# Side chains at the interface of a minibinder and ribosomal protein eL18

A histidine sits in a loop near the C-terminus of our target, the archaeal large ribosomal subunit protein eL18. Helices 2 and 3 of a 69-residue minibinder meet at this histidine and extend across neighbouring strands and loops.

Target sequence: MKPTGPTNIRLVRMIRNLEIASRVNDAPIWKAVAEKLRRQTRRRIEVNLWKIEKYSDGVAAVVVPGKVLGEGEITKPVIVAAAGFTRSAKRKIEEAGGKAILLDDYAKINPKGSHTRIVG

Starting binder: SKEDLKFFEDMLKKAKKLVKKEPKNEDALLLKFFTEIAIDNFKSGRATPKSIQWAIRIMAKLLNSYLAQ

All structures and binding effects here are computed predictions, not laboratory measurements. Each round makes substitutions in the parent, the best design so far, and is compared with it.

## Round 1: D27A, L30T and F33M

On binder helix 2, D27 hydrogen-bonds to target S114 and H115, L30 rests against that histidine, and F33 covers target I79 and I109. Are these substitutions expected to increase affinity?

Result: No; a decrease is expected, and the parent stays. No reliable binding pose emerges, so contacts cannot explain the loss.

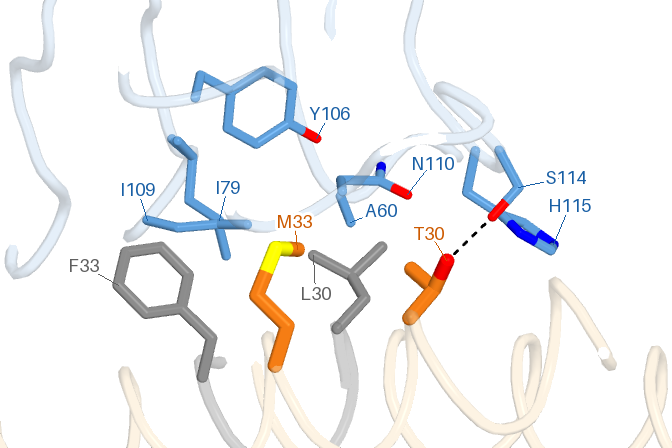
L30T and F33M near target I79, I109 and H115, with old side chains gray, new ones orange and target residues blue. These views use one predicted model apiece and draw its polar contacts as dashes; the text counts only contacts that most of the models share.

## Round 2: S51H

Binder S51, on helix 3, touches target P77. Your budget covers only variants predicted to improve binding. Does S51H qualify?

Result: It doesn't; predicted binding is flat, and the parent stays. Histidine reaches target P77 and A96, but binder N41 loses its hydrogen bond to target G97, perhaps cancelling any benefit.

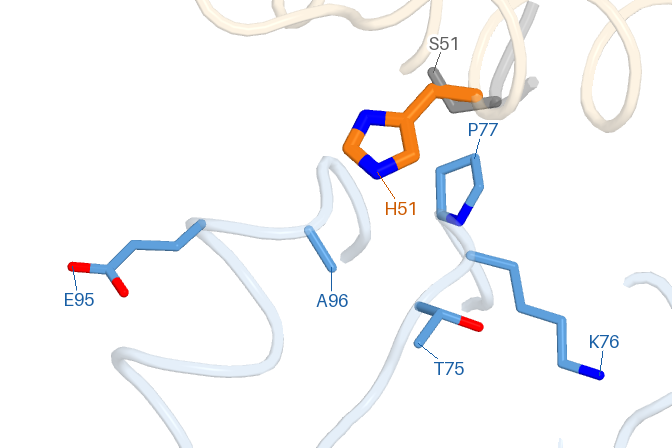
S51H near target P77 and A96.

## Round 3: L62I

Binder L62, on helix 3, lies against target H115. Does L62I tend to improve or spoil predicted binding?

Result: It improves it greatly in the model and becomes the parent. Isoleucine still meets target H115, while binder F34 gains contact with target A60 and binder S65 loses its hydrogen bond to the histidine. Branching nearer the backbone may seat the helices better.

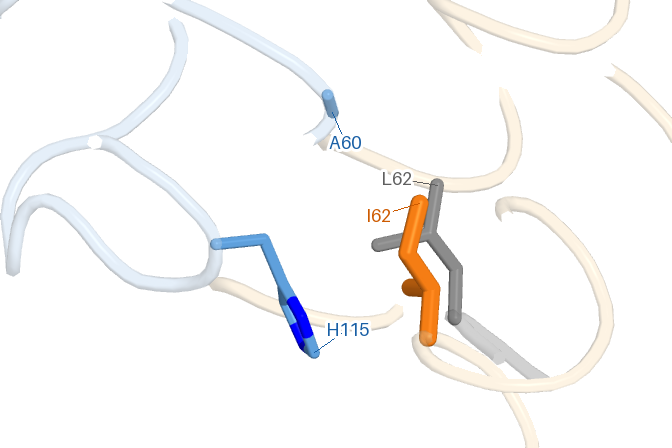
L62I near target A60 and H115.

## Round 4: I37D

Binder I37, on helix 2, contacts target strand residues I79 and K99. Is I37D expected to increase affinity?

Result: No; a large decrease is expected, so isoleucine stays. Aspartate forms a salt bridge with target K99 but leaves I79. The charge pair probably cannot repay the lost hydrophobic contact and the cost of partly burying a carboxylate.

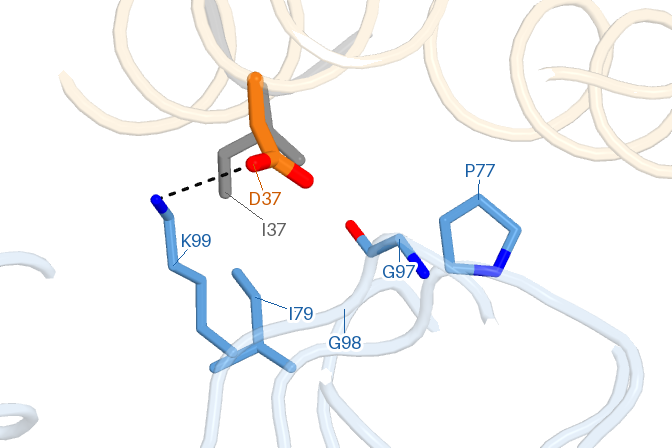
I37D near target I79 and K99.

## Round 5: N41S

Binder N41, on helix 2, touches target G97 and hydrogen-bonds to its backbone. If you can afford only predicted improvements, does N41S qualify?

Result: It qualifies; predicted binding goes up, giving a new parent. Serine touches target G97 without the hydrogen bond. Binder F33 gains target K99, binder S51 moves from target P77 to K76, and binder D27 loses its bond to target H115. A smaller side chain may fit this glycine loop more easily.

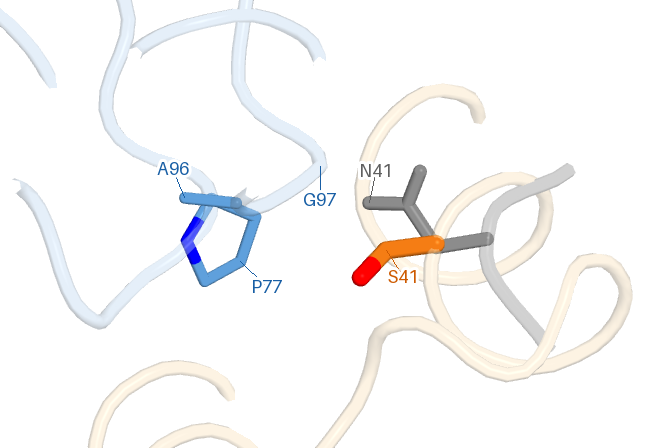
N41S near target A96 and G97.

## Round 6: D27Y, F34L and S51V

Binder D27 hydrogen-bonds to target S114, its helix 2 neighbour F34 meets target A60, and binder S51 touches target K76. Would these substitutions improve or spoil modelled binding?

Result: They are predicted to spoil it badly and are dropped. Tyrosine lies against target S114 and H115 without the hydrogen bond, leucine only grazes target P77 and I79, and valine contacts that proline. Lost polar bonding and looser packing may both matter; the effects cannot be separated.

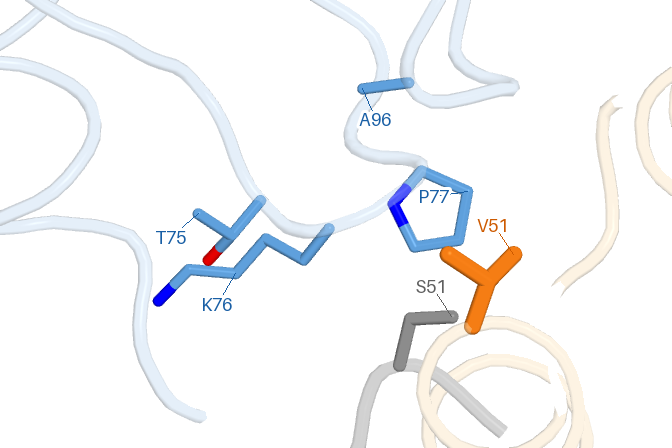
S51V near target K76 and P77.

## Round 7: W54L

Binder W54, on helix 3, spans target K76, P77 and V78 and hydrogen-bonds to target D57. Is W54L expected to increase affinity?

Result: No; a decrease is expected, so tryptophan stays. Leucine keeps target K76 and P77 but loses V78 and D57. Tryptophan's broad ring and hydrogen-bond donor probably suit this surface better.

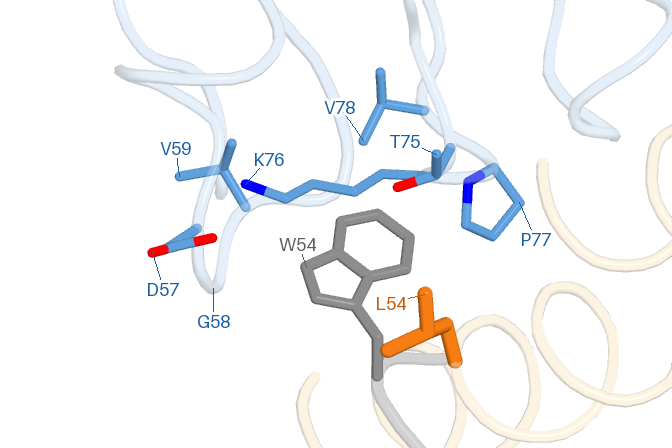
W54L near target D57, K76, P77 and V78.

## Round 8: A47L

Binder A47, in the loop between helices 2 and 3, has no lasting target contact. Does A47L earn a place in a budget reserved for predicted gains?

Result: It does; predicted binding rises, and this becomes the parent. Leucine reaches target P77, and binder S41 gains a hydrogen bond to the target G97 backbone. Covering the nonpolar proline ring plausibly steadies this end of the interface.

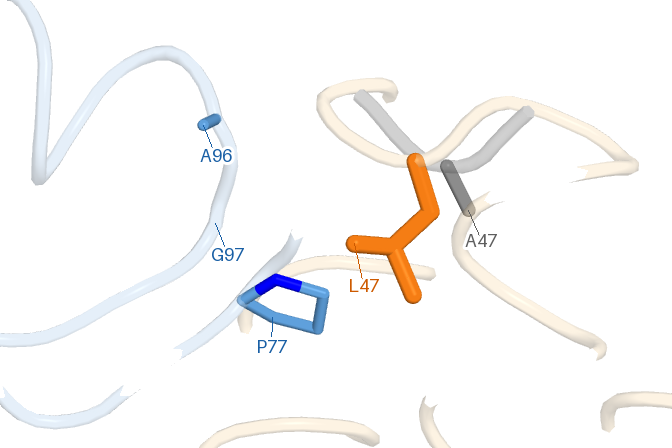
A47L near target P77 and G97.

## Round 9: I56K

Binder I56, on helix 3, makes no persistent contact with the target. Does I56K tend to improve or spoil predicted binding?

Result: It seems to do neither in the model, so the parent stays. Lysine also stays clear of the target, which probably explains the indifference.

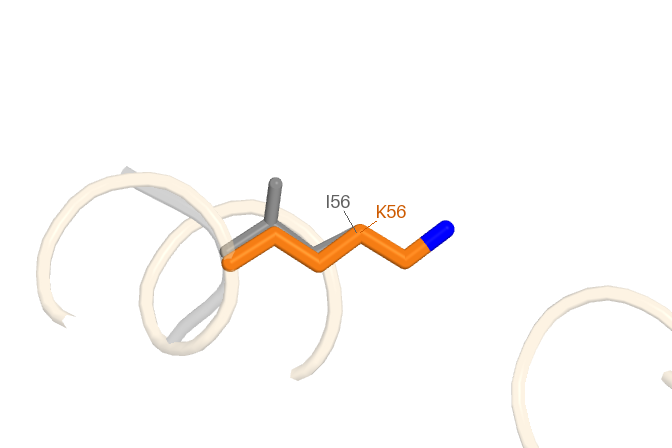
I56K, with no target residue close enough to draw.

## Round 10: S44K

Binder S44, at the end of helix 2, has no regular partner on the target. Is S44K expected to increase affinity?

Result: No; no change is expected, and serine stays. Lysine finds no partner either, and added contact between binder R46 and target E94 brings no evident benefit.

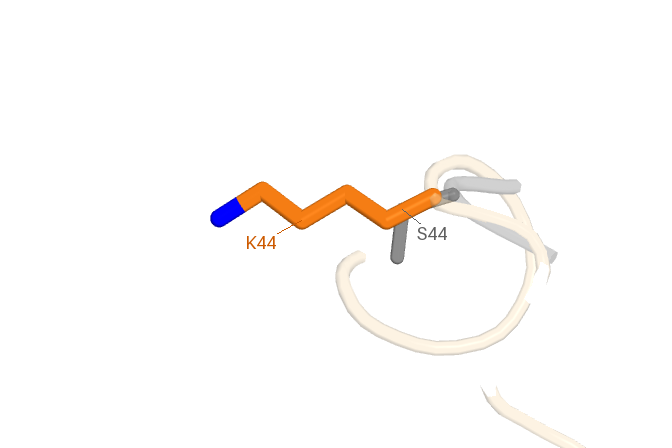
S44K, with no target residue near enough to show.

## Round 11: F34Y

Binder F34 now rests on target A60 and I79. With funds only for predicted improvements, would you order F34Y?

Result: No; predicted binding is flat, and the parent stays. Tyrosine keeps target I79 and hydrogen-bonds to the target P77 backbone but gives up target A60, apparently an even trade.

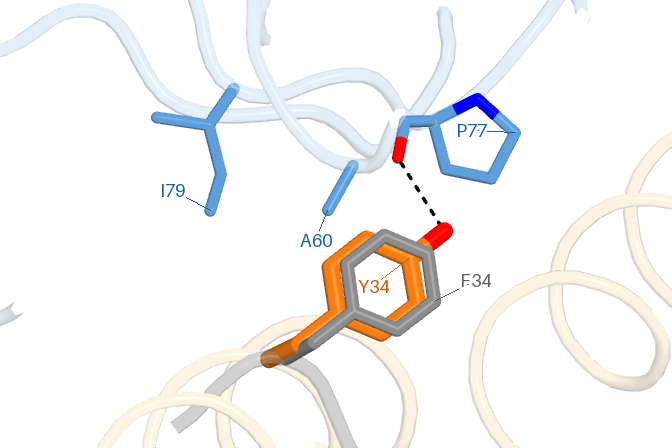
F34Y near target A60, P77 and I79.

## Round 12: E26S, L29K and I56K

Early in binder helix 2, E26 contacts target K112 and L29 brushes target I109; binder I56 lies off the interface. Do these substitutions tend to improve or spoil predicted binding?

Result: They are predicted to improve it, and all three enter the parent. S26 and K29 touch the same target residues and add hydrogen bonds to the target backbone at K112 and K108, respectively. Binder S65 regains its bond to target H115. Because K56 makes no steady contact and was neutral alone, the gain probably comes from one or both of the others.

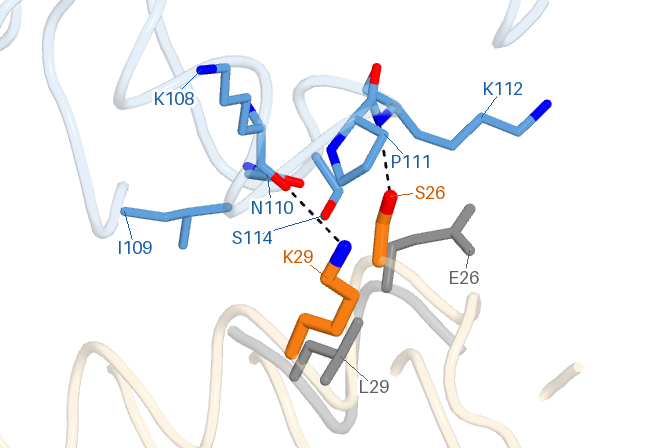
E26S and L29K near target K108, I109 and K112.

## Round 13: F34V

The ring of binder F34 covers target A60 and I79. Is F34V expected to increase affinity?

Result: No; no change is expected, and phenylalanine stays. Valine only skims both residues, while binder S51 gains contact with target P77. Close packing at position 34 appears dispensable in this parent.

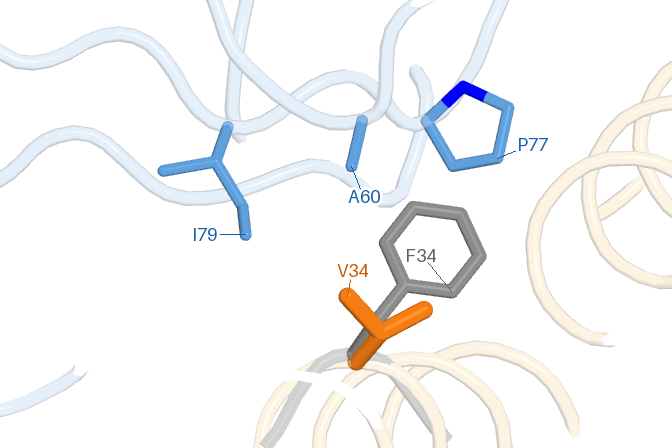
F34V near target A60 and I79.

## Round 14: K29E

Binder K29 hydrogen-bonds to the target K108 backbone and lies along target I109. Does K29E qualify for your budget of predicted gains?

Result: It doesn't; predicted binding is flat, and lysine stays. Glutamate loses the bond and scarcely reaches target I109. That this costs so little suggests S26 mattered more in round 12, although E26S is not tested alone.

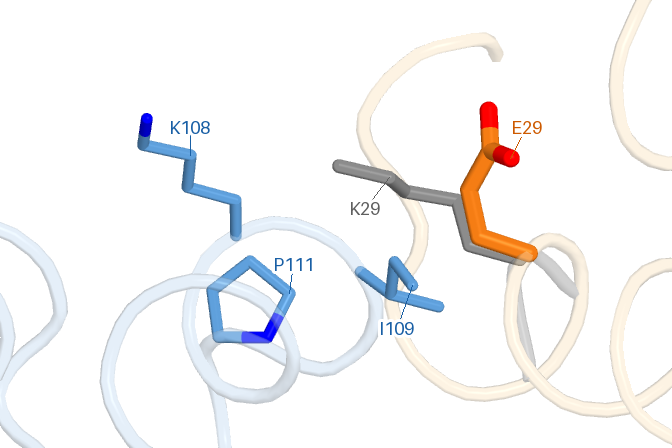
K29E near target K108 and I109.

## Round 15: D27S, S51L and W54D

Binder D27 bonds to target S114, binder S51 grazes target T75 through P77, and binder W54 covers target K76 through V78. Would these substitutions improve or spoil modelled binding?

Result: They are predicted to spoil it severely and are dropped. The pose shifts: S27 and D54 lack stable contacts, L51 lands on target D105 and I109, and binder F34, L47 and I58 lose contacts. Removing tryptophan probably contributes, given round 7, but the others may share responsibility.

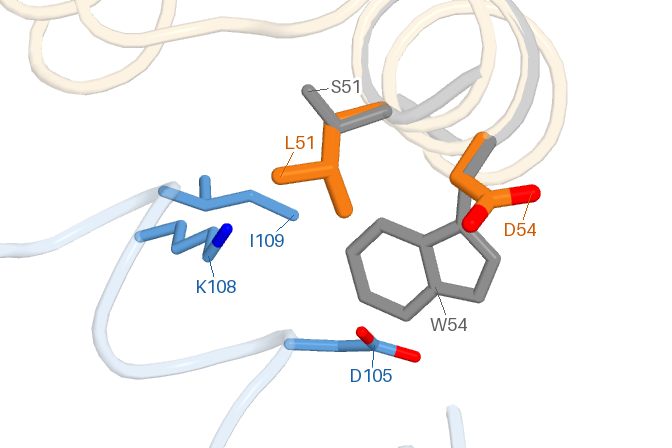
W54D and S51L near target D105, K108 and I109, with the old binder laid onto the new pose.

## Round 16: F33Y

Binder F33 bridges target I79 and I109. Is F33Y expected to increase affinity?

Result: No; no change is expected, and the parent stays. Tyrosine meets the same isoleucines, suggesting that the ring does the work and the hydroxyl adds little.

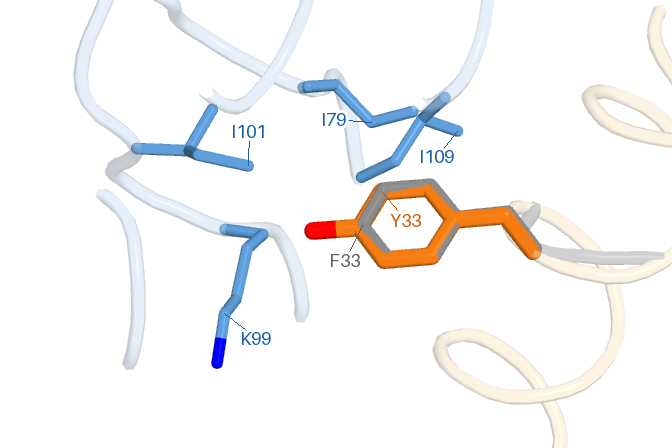
F33Y near target I79 and I109.

## Round 17: L18I, F34M and I37M

Binder L18, on helix 1, is off the interface. Binder F34 meets target A60 and I79, and binder I37 meets target I79, G98 and K99. If only predicted gains get funded, does this trio qualify?

Result: It doesn't; predicted binding is level, and the parent stays. I18 has no lasting contact, both methionines preserve the old contacts, and M37 adds target P77. This patch seems to accept different nonpolar shapes.

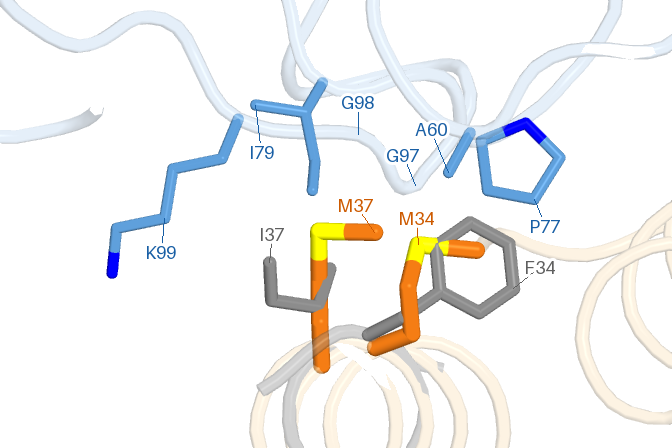
I37M and F34M near target A60, P77, I79 and K99.

## Round 18: I62V

Binder I62 sits against target H115. Does I62V tend to improve or spoil predicted binding?

Result: Neither, by this prediction, so isoleucine stays. Valine keeps the histidine contact, and binder L30 gains target A60. Valine and isoleucine both branch at the beta carbon, unlike leucine, so shape may matter more than size here.

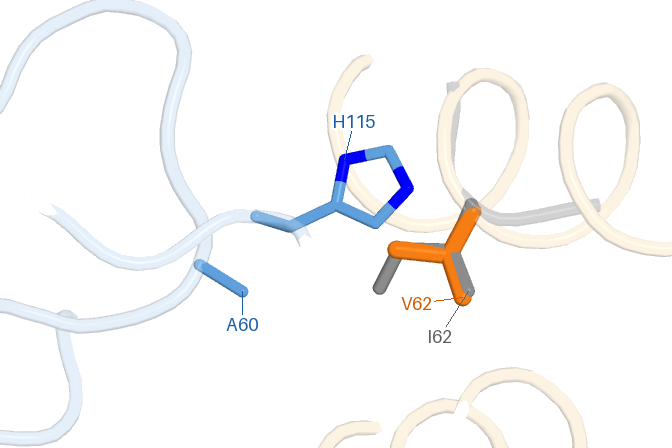
I62V near target A60 and H115.

## Round 19: S51N

Binder S51 makes only glancing contact with target T75, K76 and P77. Is S51N expected to increase affinity?

Result: No; no change is expected, and serine stays. Asparagine hydrogen-bonds to the target T75 backbone and touches target P77, while binder F33 gains target I101. The contacts do not explain why these additions bring nothing.

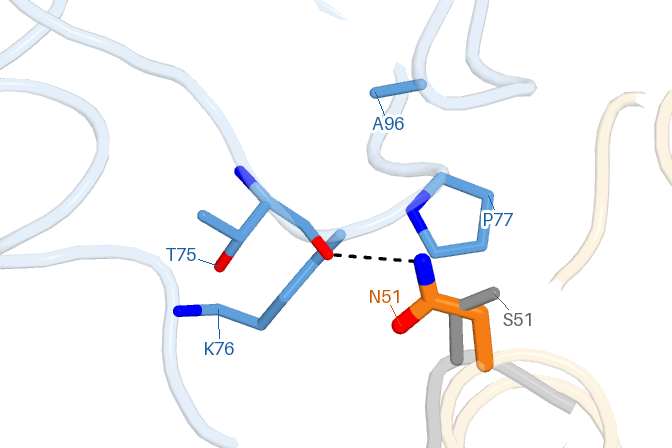
S51N near target T75 and P77.

## The best design and what the target favors

The round 12 design is the best overall, with predicted binding far better than the start. It carries E26S, L29K, N41S, A47L, I56K and L62I, and its interface is modelled with confidence.

Final binder: SKEDLKFFEDMLKKAKKLVKKEPKNSDAKLLKFFTEIAIDSFKSGRLTPKSIQWAKRIMAKILNSYLAQ

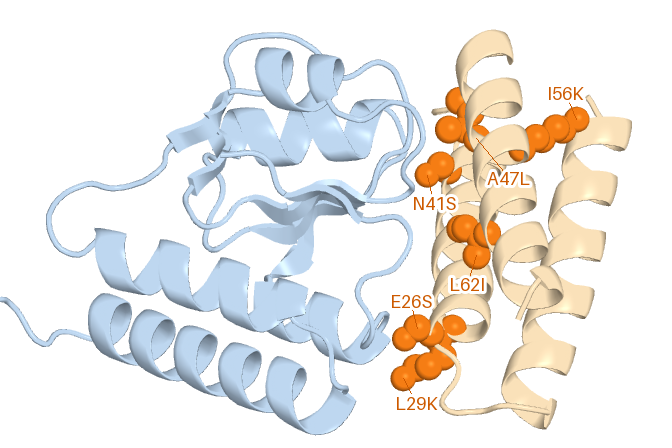
The final complex, with the target pale blue, the binder pale orange and side chains that differ from the start as orange spheres.

The predictions favor a nonpolar centre over target I79, with an aromatic ring at binder position 33 and a hydrophobic side chain at 37; position 34 is more forgiving. Against target H115, they favor beta-branched isoleucine or valine at binder position 62. Nearby binder D27 and L30 are sensible to retain, although they are changed only alongside other substitutions.

Around target P77, the predictions favor tryptophan at binder position 54 and leucine at 47, with a small serine at 41 facing target G97. At the rim, binder S26, R46 and K61 hydrogen-bond to the target backbone, and binder I58 covers target G58 through A60, though none is tested alone.

The predictions argue against putting aspartate at binder position 37 or shrinking W54. They also give little reason to chase polar contacts for their own sake, since the extra hydrogen bonds from binder positions 34 and 51 leave expected affinity about the same.